Researcher: The surface our nanobody covers is mostly helical: greasy side chains form one part, and a mix of lysines and acids, with a loop beside them, forms the rest. It belongs to an HTH merR-type domain-containing protein from Bacteria. Both chains are numbered straight through from their first residue, with no antibody numbering scheme.
Target sequence: MAISGSPKKIAQDIADGYQSLTPPGLKQYSAQDLKTILSVLQLVRREIRQIQIPLEDILLIKAKNVKLSRLNQAEMVLRSYCRKKRILL
Starting nanobody: EVQLVESGGGLVQPGGSLRLSCAASGFPILLFGMAWFRQAPGKEREFVAESRLFGDPDYGASVVGRFTMSRDDSKNTVYLQMNSLRAEDTAVYYCAANVDPRNRGRADYWGQGTLVTVSS

Here is the predicted structure of the unmutated complex.
């Protein structure tokens, strides 16, 4: 039982830069926890994409894109880890 | 221009309640994290609460169970409901936001603060 609190909070922390996923850190999670983390990464990414920012607000658009980039990177690390461990997502 | 304006501070008796507000402008609070911090005279600034896009707010250990953070996205405003106030809750309360994409901390913009005094 490695996920503490809301699973969406993990994805939110990643988007905001409070944490990142690493192979050592992923060892603490069961296969089911890893599937849950993937699901909330995709959910949070979808919700952030839907938040519209006017094109003239360049700093805010950049901030949105940094959050999306962090979520994409976390998904790539998670999928690579699961592939190496032969965990079916 | 990012601006955060706190209001609602004042003098209150122990056991009483206060509600703080923080009106934000220049960014949508829905996308970015909003937080409350407090600083008592001579002490380091202490985390109080944080609200983000998903999930329940996080609270500092000294206030959990007594304080409730909420937000109204249509008014771009966050609130801090403070119940069961104690003398040690006396502090200047600051609203904060993390908007800068290079900042990996919890806050890069701050309001001017609102004073809460809990005294008999």
């Amino acid at each position: 039982m490695a996920i503490s609190g809301s699973p969406k909070k993990i994805a939110q922390d990643i988007a905001d830069g409070y944490q990142s996923l690493t192979p050592p850190g992923l060892k603490q999670y069961s296969a089911q926890d890893l599937k849950t983390i993937l699901s909330v990464l995709q959910l949070v990414r979808r919700e952030i994409r839907q938040i519209q920012i006017p094109l003239e607000d360049i700093l805010l658009i950049k901030a949105k894109n940094v959050k999306l980039s962090r979520l994409n990177q976390a998904e790539m690390v998670l999928r690579s880890y699961c592939r190496k461990k032969r965990i079916l997502l | 221009e990012v601006q955060l304006v706190e209001s609602g501070g004042g003098l209150v008796q122990p056991g009483g309640s206060l509600r703080l507000s923080c009106a934000a402008s220049g960014f949508p609070i829905l996308l970015f994290g909003m937080a409350w911090f407090r600083q008592a005279p001579g002490k380091e600034r202490e985390f109080v609460a944080e609200s983000r896009l998903f999930g329940d707010p996080d609270y500092g250990a000294s206030v959990v169970g007594r304080f409730t953070m909420s937000r109204d996205d249509s008014k771009n405003t966050v609130y801090l409901q403070m119940n069961s106030l104690r003398a040690e809750d006396t502090a200047v309360y600051y609203c904060a936001a993390n908007v800068d994409p290079r900042n990996r901390g919890r806050a890069d913009y701050w309001g001017q603060g609102t004073l809460v005094t809990v005294s008999s």

Modeller: Every effect on binding described here comes from a computational score of the interface, not from an experiment, and the structures are computed models too. In the starting model, the binder's CDR1 covers the target's Ile51, Leu60 and Ala63. Its CDR2 lies over the target's Lys8, Lys9, Gln12, Asp13 and Asp16, and CDR3 reaches Ala63 and Val66. This design is the first baseline.

Researcher: The first step is in CDR2, with p.Arg52Tyr. What does the arginine do there?

Modeller: Binder Arg52 forms salt bridges with the target's Asp13 and Asp16 and lies against Gln12 and Tyr18, though the target's Lys9 is uncomfortably close. The swap is expected to hurt binding. The model no longer places the complex with confidence, so there are no new contacts to read. Tyrosine has no positive charge to offer the two acids, which probably matters. The baseline keeps Arg52.

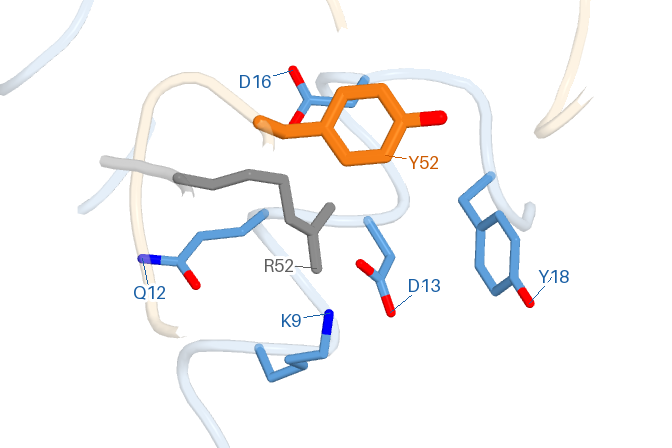
Close-up of p.Arg52Tyr near the target's Lys9, Gln12, Asp13, Asp16 and Tyr18, with the old side chain gray, the new one orange and the target blue. Only one of the repeated predictions is pictured each time, with dashes for its possible hydrogen bonds; the text follows the consensus of the predictions, so the two can differ.

Researcher: Two positions along is p.Phe54Tyr, which adds a hydroxyl to the ring. What is the ring touching?

Modeller: Binder Phe54 rests on the target's Lys8, Val44 and Glu47, and its backbone hydrogen-bonds to Gln12. Binding is predicted to stay about the same. Tyr54 gains a hydrogen bond to the target's Glu47, but binder Glu50 loses its own to the target's Tyr18. One may offset the other. The baseline stays with Phe54.

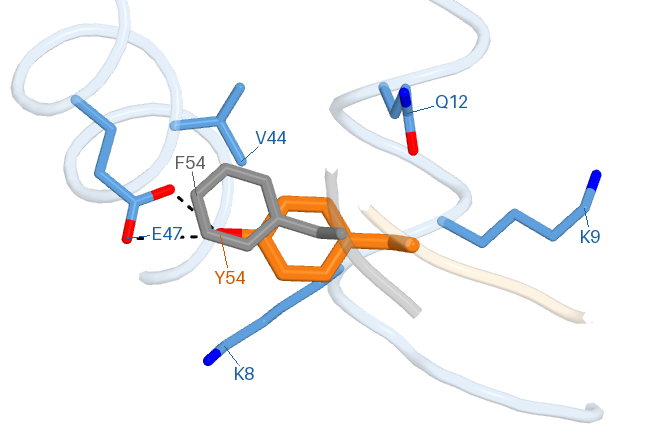
Close-up of p.Phe54Tyr near the target's Lys8, Lys9, Gln12, Val44 and Glu47.

Researcher: Between those two, p.Leu53Lys trades a greasy side chain for a charged one. What does Leu53 contribute?

Modeller: Only a backbone hydrogen bond to the target's Gln12; its side chain makes no listed contact. This step is predicted to improve binding. The listed contact is the same afterwards, so the contacts don't explain the gain. A positive charge may simply suit a spot with the target's Glu47 nearby. Lys53 joins the baseline.

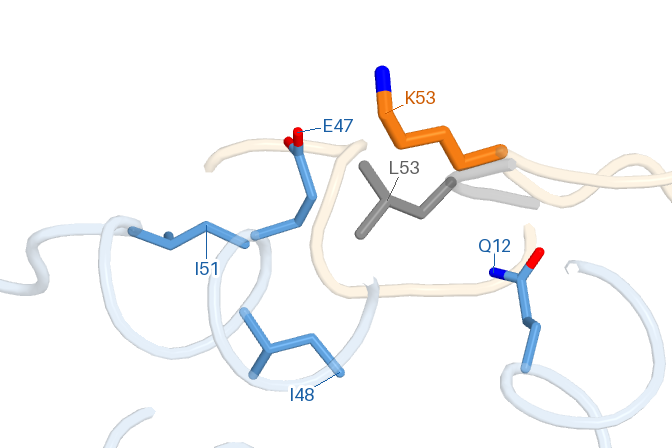
Close-up of p.Leu53Lys near the target's Gln12, Glu47, Ile48 and Ile51.

Researcher: Now CDR1, with p.Gly26Leu. Does Gly26 touch anything?

Modeller: It only grazes the target's Leu60. The swap is expected to make little difference. Leu26 does settle against Leu60, and the backbone of binder Leu31 gains a hydrogen bond to the target's Lys67, but binder Pro28 loses its contact with Ile51. The added greasy contact may be offset by that loss. Gly26 stays in the baseline.

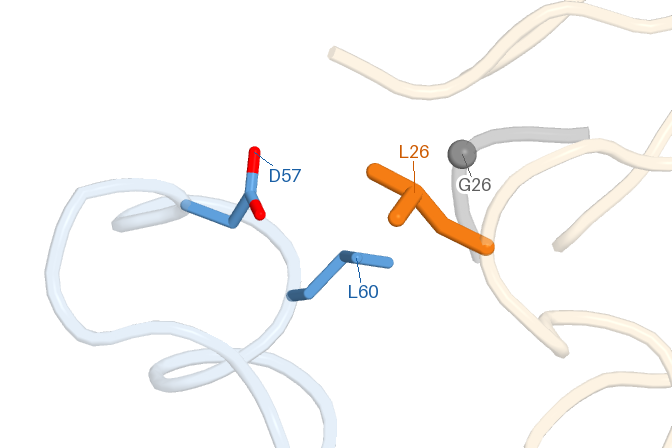
Close-up of p.Gly26Leu near the target's Asp57 and Leu60.

Researcher: The next step is p.Phe54Tyr again, this time with Lys53 beside it. What does Phe54 touch now?

Modeller: The target's Lys8 and Gln12, with the backbone hydrogen bond to Gln12 still in place. In this setting the swap is predicted to improve binding. Tyr54 touches Lys8, Lys9 and Gln12 and hydrogen-bonds to the target's Glu47. Binder Val99 also picks up Leu59 and Ala63, while Glu50 again loses Tyr18. The hydroxyl's bond to Glu47 is a likely help, but it also formed in the earlier attempt, so the benefit seems to depend on the surroundings. Tyr54 enters the baseline.

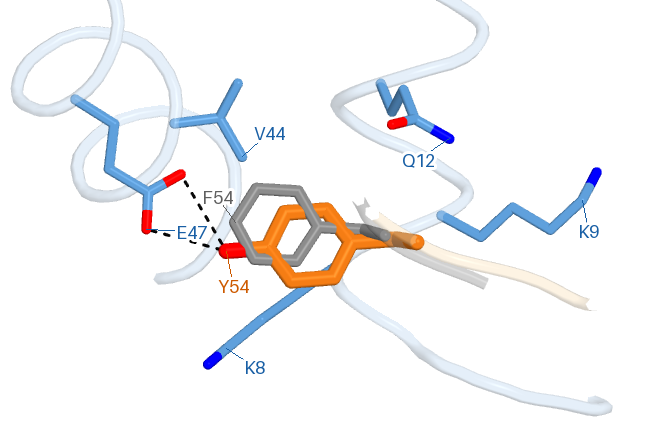
Close-up of p.Phe54Tyr, made alongside Lys53, near the target's Lys8, Lys9, Gln12, Val44 and Glu47.

Researcher: Back to position 52 with p.Arg52His. Histidine can sometimes carry a positive charge. Is Arg52 still doing the same job?

Modeller: Yes, it still bridges the target's Asp13 and Asp16 and touches Gln12 and Tyr18. Histidine is expected to hurt binding. It keeps only Gln12, and both salt bridges disappear. Histidine is mostly uncharged at neutral pH, so it is probably a poor partner for two acids. The baseline is unchanged.

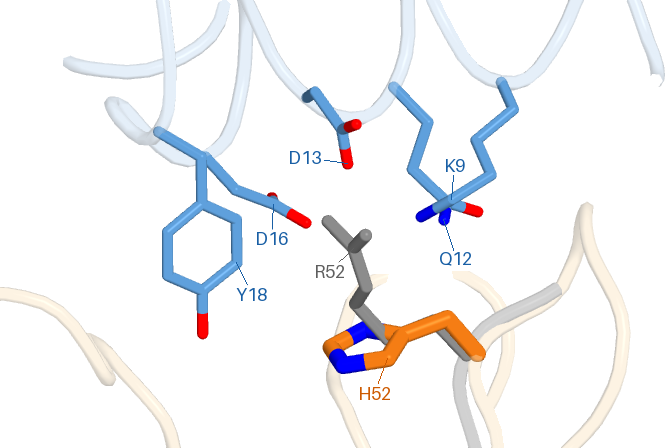
Close-up of p.Arg52His near the target's Lys9, Gln12, Asp13, Asp16 and Tyr18.

Researcher: What about p.Tyr54Gly, which strips away the side chain that meets Lys8, Lys9, Gln12 and Glu47 on the target?

Modeller: That is predicted to impair binding severely. The model finds no placement it trusts, so individual contacts can't be compared. Glycine has no side chain to replace the ring or its hydroxyl, the likeliest reason for the loss. Tyr54 remains.

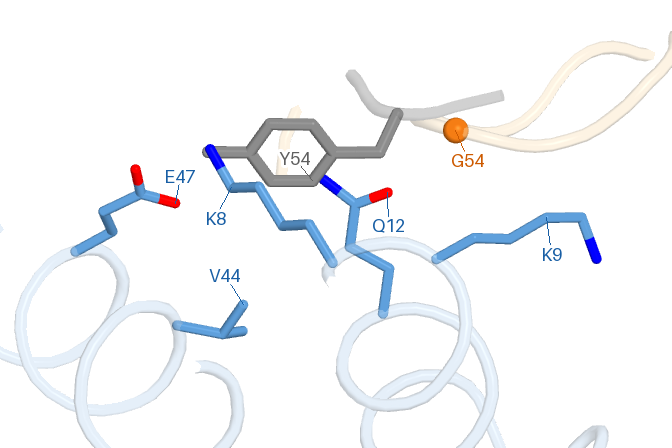
Close-up of p.Tyr54Gly near the target's Lys8, Lys9, Gln12, Val44 and Glu47.

Researcher: And p.Tyr54Asn, which is smaller than tyrosine but still polar, against the same four target residues?

Modeller: Again a large predicted loss of binding, and again no dependable position for the complex. Asparagine can hydrogen-bond, but it lacks the aromatic surface, so polarity alone is probably not enough here. The baseline keeps Tyr54.

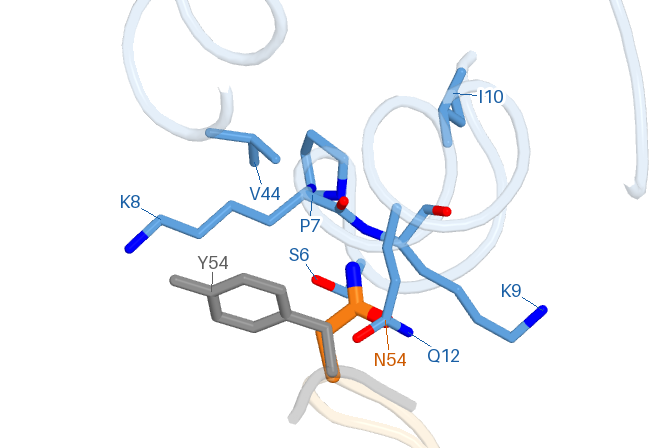
Close-up of p.Tyr54Asn, with the variant laid onto the earlier design's pose, near the target's Ser6, Pro7, Lys8, Lys9, Ile10, Gln12 and Val44.

Researcher: Over to CDR3. Tyr109 lies on the target's Leu59 and Leu60. What happens with p.Tyr109Phe?

Modeller: Hardly any change in binding is expected. Phe109 keeps Leu60 but loses Leu59, while binder Arg102 gains a hydrogen bond to the backbone of the target's Gly17. The tyrosine's hydroxyl has no listed partner, which may be why removing it costs so little. Tyr109 stays.

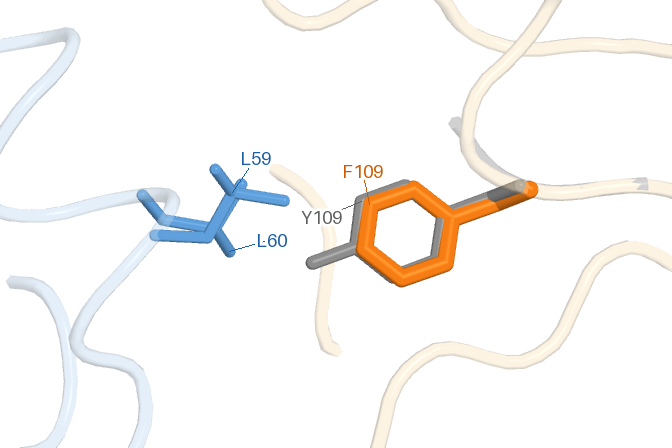
Close-up of p.Tyr109Phe near the target's Leu59 and Leu60.

Researcher: In CDR1, p.Phe32Tyr adds a hydroxyl to a ring. Where does that ring sit?

Modeller: Against the target's Leu60, Ala63 and Lys67. The swap is predicted to impair binding. Tyr32 holds Leu60 and Ala63 but drops Lys67. In CDR3, Val99 loses Leu59 and Ala63, and Pro101 loses Asp16, though binder Glu50 regains Tyr18. A polar hydroxyl may be unwelcome in this largely greasy patch. Phe32 is kept.

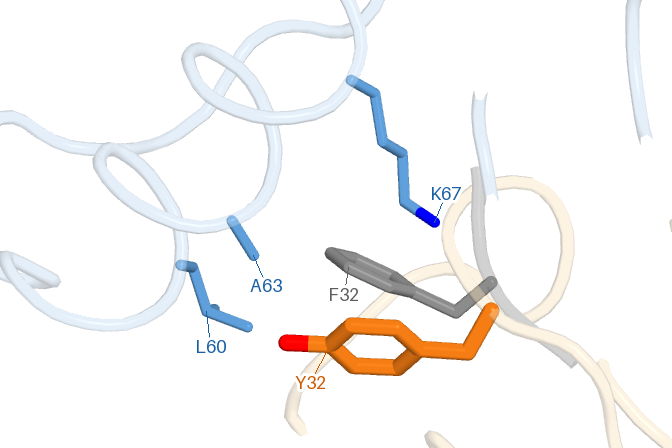
Close-up of p.Phe32Tyr near the target's Leu60, Ala63 and Lys67.

Researcher: Return to 109 with a larger ring, p.Tyr109Trp. The tyrosine still covers Leu59 and Leu60?

Modeller: It does, and tryptophan is expected to help. Trp109 keeps both leucines and adds the target's Ala63. Glu50 regains its hydrogen bond to Tyr18 and Pro101 touches Gly17, while Val99 gives up Leu59 and Ala63. The broader aromatic surface probably covers this greasy patch better. Trp109 becomes part of the baseline.

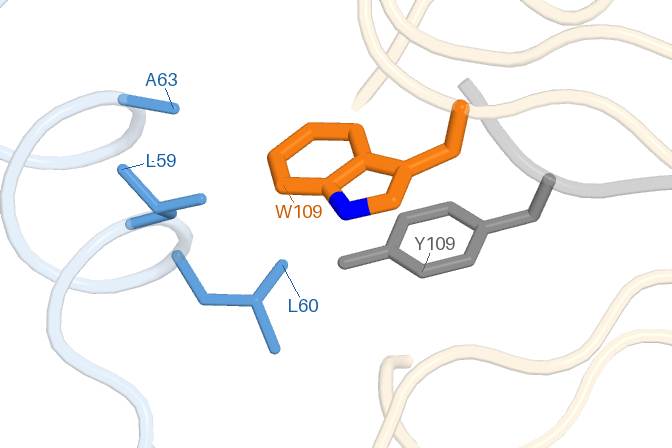
Close-up of p.Tyr109Trp near the target's Leu59, Leu60 and Ala63.

Researcher: Next, p.Leu30Arg in CDR1, where the leucine rests on the target's Ile51.

Modeller: Binding is predicted to hold about level. Arg30 still lies against Ile51, and no other contact changes. The carbon-rich part of arginine's side chain may stand in for leucine, with its charge finding no listed partner. Leu30 stays.

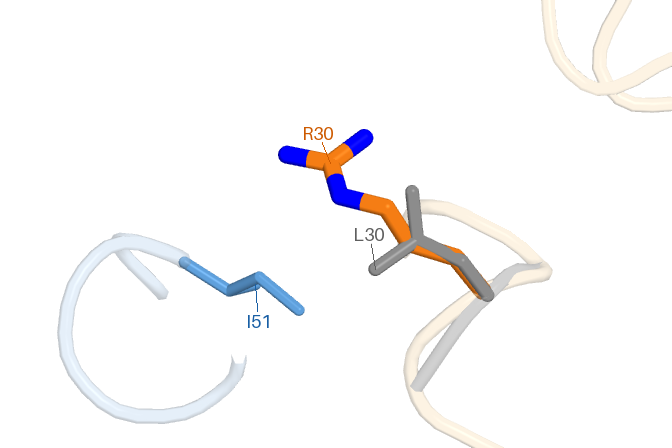
Close-up of p.Leu30Arg near the target's Ile51.

Researcher: Position 54 again, now p.Tyr54Asp. An acid would face two lysines, but what would it replace?

Modeller: Tyr54 currently touches the target's Lys8, Gln12 and Glu47, with a backbone hydrogen bond to Gln12 and another bond to Glu47. Aspartate is expected to hurt. It keeps Lys8 and Gln12 but loses Glu47 and both hydrogen bonds. Any attraction to the lysines apparently doesn't make up for the missing ring, and a negative charge is a poor match for Glu47. The baseline holds.

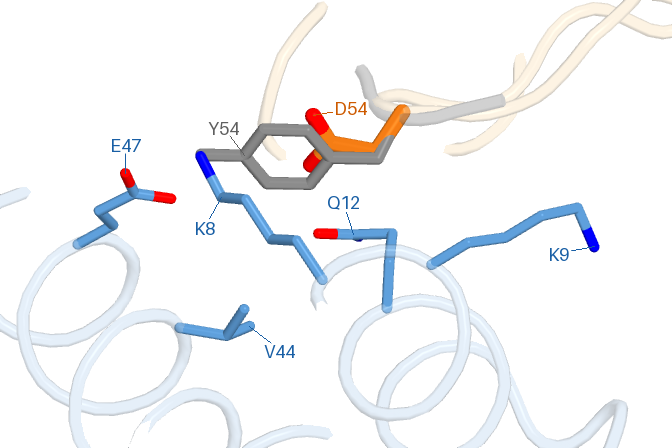
Close-up of p.Tyr54Asp near the target's Lys8, Lys9, Gln12, Val44 and Glu47.

Researcher: If large rings can cover greasy surface, consider p.Pro28Trp. Pro28 lies on the target's Ile51.

Modeller: This one is predicted to impair binding. Trp28 only grazes Ile51, despite its size, while Tyr54 gains Val44. The bulky ring probably doesn't fit well in the space proline fills. Pro28 remains.

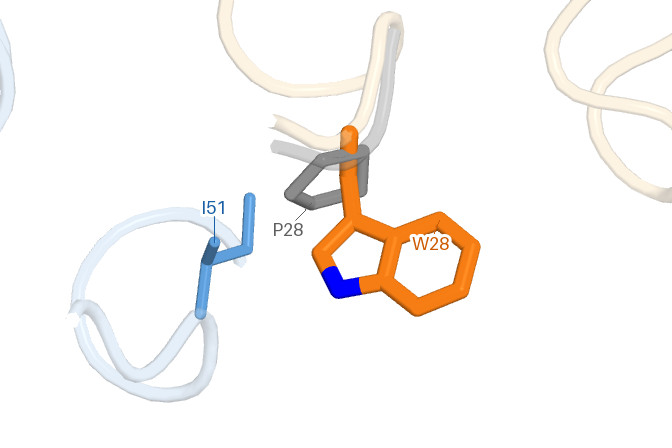
Close-up of p.Pro28Trp near the target's Ile51.

Researcher: One with length and positive charge: p.Tyr54Arg, at the residue that touches Lys8, Gln12 and Glu47.

Modeller: A large loss of binding is predicted, with no reliable arrangement of the two chains. Arginine could in principle pair with Glu47, but it would also bring positive charge towards the target's Lys8 and Lys9, and it has no aromatic ring. Tyr54 stays in the baseline.

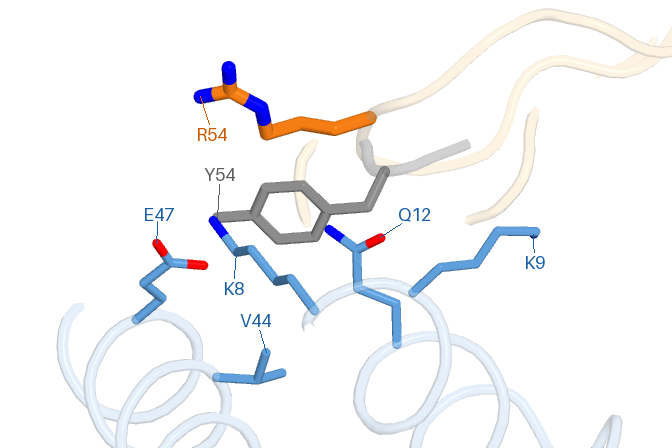
Close-up of p.Tyr54Arg near the target's Lys8, Lys9, Gln12, Val44 and Glu47.

Researcher: Next door, p.Gly55Ser is a small swap. Is Gly55 in contact?

Modeller: Only marginally, with the target's Lys9. Serine is predicted to improve binding. It makes only slight contact itself, with Lys9 and Asp13. Around it, Arg52 now lies against Asp16 but loses Gln12, Lys53 gains Gln12, and Tyr54 gains Lys9 but gives up its backbone hydrogen bond. Serine's small polar group may suit these charged neighbours, but the contacts don't clearly account for the gain. Ser55 joins the baseline.

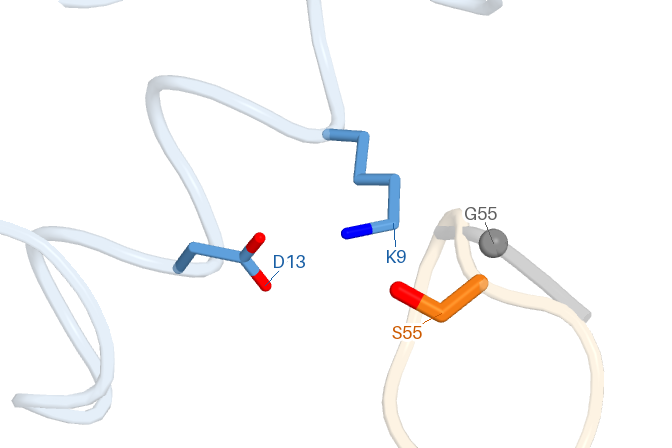
Close-up of p.Gly55Ser near the target's Lys9 and Asp13.

Researcher: In CDR1, p.Phe27Pro replaces a ring that lies on the target's Leu60.

Modeller: Binding is expected to suffer badly. Pro27 still touches Leu60, but neighbouring Phe32 loses Ala63 and Lys67, and Glu50 loses Tyr18. Leu30, Leu31 and Val99 gain contacts that evidently don't compensate. Proline offers less greasy surface than phenylalanine and is more rigid, which may disturb the loop. Phe27 is retained.

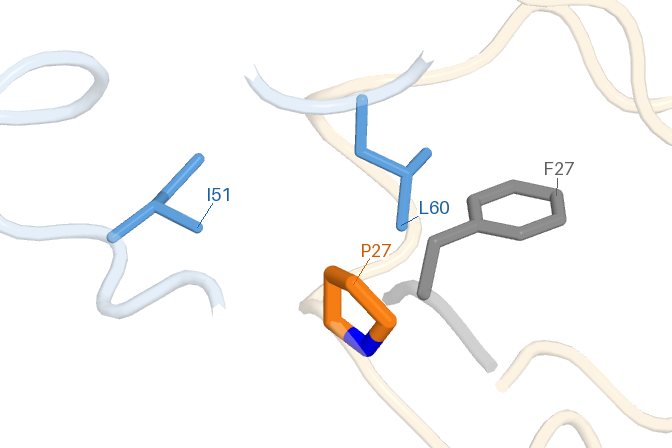
Close-up of p.Phe27Pro near the target's Ile51 and Leu60.

Researcher: And p.Arg52Leu, a purely greasy choice where Arg52 bridges Asp13 and Asp16 and touches Tyr18?

Modeller: The predicted damage is large. Leu52 keeps only the target's Tyr18, and both salt bridges go. An uncharged side chain leaves the two acids without a partner, the likely cause. The baseline keeps Arg52.

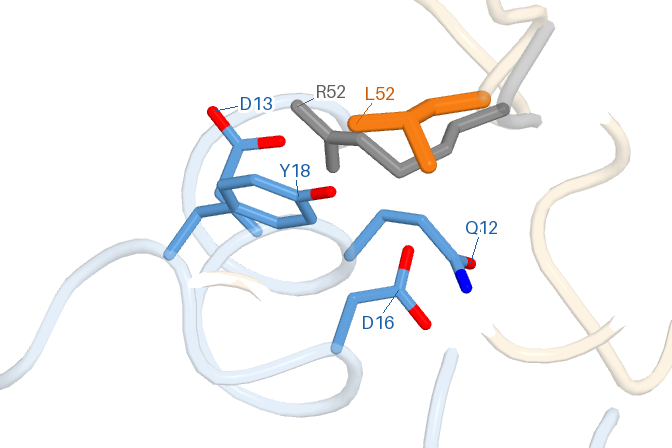
Close-up of p.Arg52Leu near the target's Gln12, Asp13, Asp16 and Tyr18.

Researcher: So which design stands at the end?

Modeller: The one carrying p.Leu53Lys + p.Phe54Tyr + p.Gly55Ser + p.Tyr109Trp, predicted to bind far better than the starting nanobody. In its model, Lys53 also forms a salt bridge with the target's Glu47.
Final nanobody: EVQLVESGGGLVQPGGSLRLSCAASGFPILLFGMAWFRQAPGKEREFVAESRKYSDPDYGASVVGRFTMSRDDSKNTVYLQMNSLRAEDTAVYYCAANVDPRNRGRADWWGQGTLVTVSS

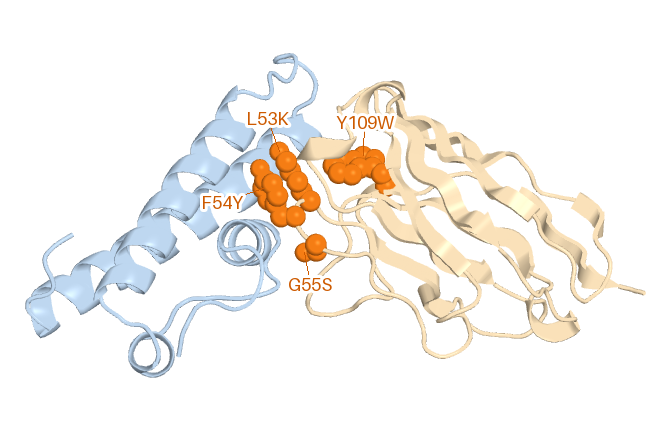
The whole final complex, with the target pale blue, the binder pale orange and the side chains that differ from the start shown as orange spheres.

Researcher: What does this target want from a binder?

Modeller: The predictions favor two kinds of chemistry. Over the target's Asp13 and Asp16, they favor arginine at binder position 52; tyrosine, histidine and leucine all lose the salt bridges or the confident pose. Beside it, position 54 calls for an aromatic ring, preferably tyrosine, which can also reach Glu47. Glycine, asparagine, aspartate and arginine all fare worse there, though tyrosine beats phenylalanine only once Lys53 is present.

Over the greasy patch around Leu59, Leu60 and Ala63, the predictions favor phenylalanine at 27 and 32 and a broad tryptophan at 109. Proline at 27 and an added hydroxyl at 32 are best avoided, as is tryptophan at 28, where proline meets Ile51.

Lysine at 53 and serine at 55 are favored too, though the reasons are less certain. Positions 26 and 30 look tolerant of the one swap tried at each.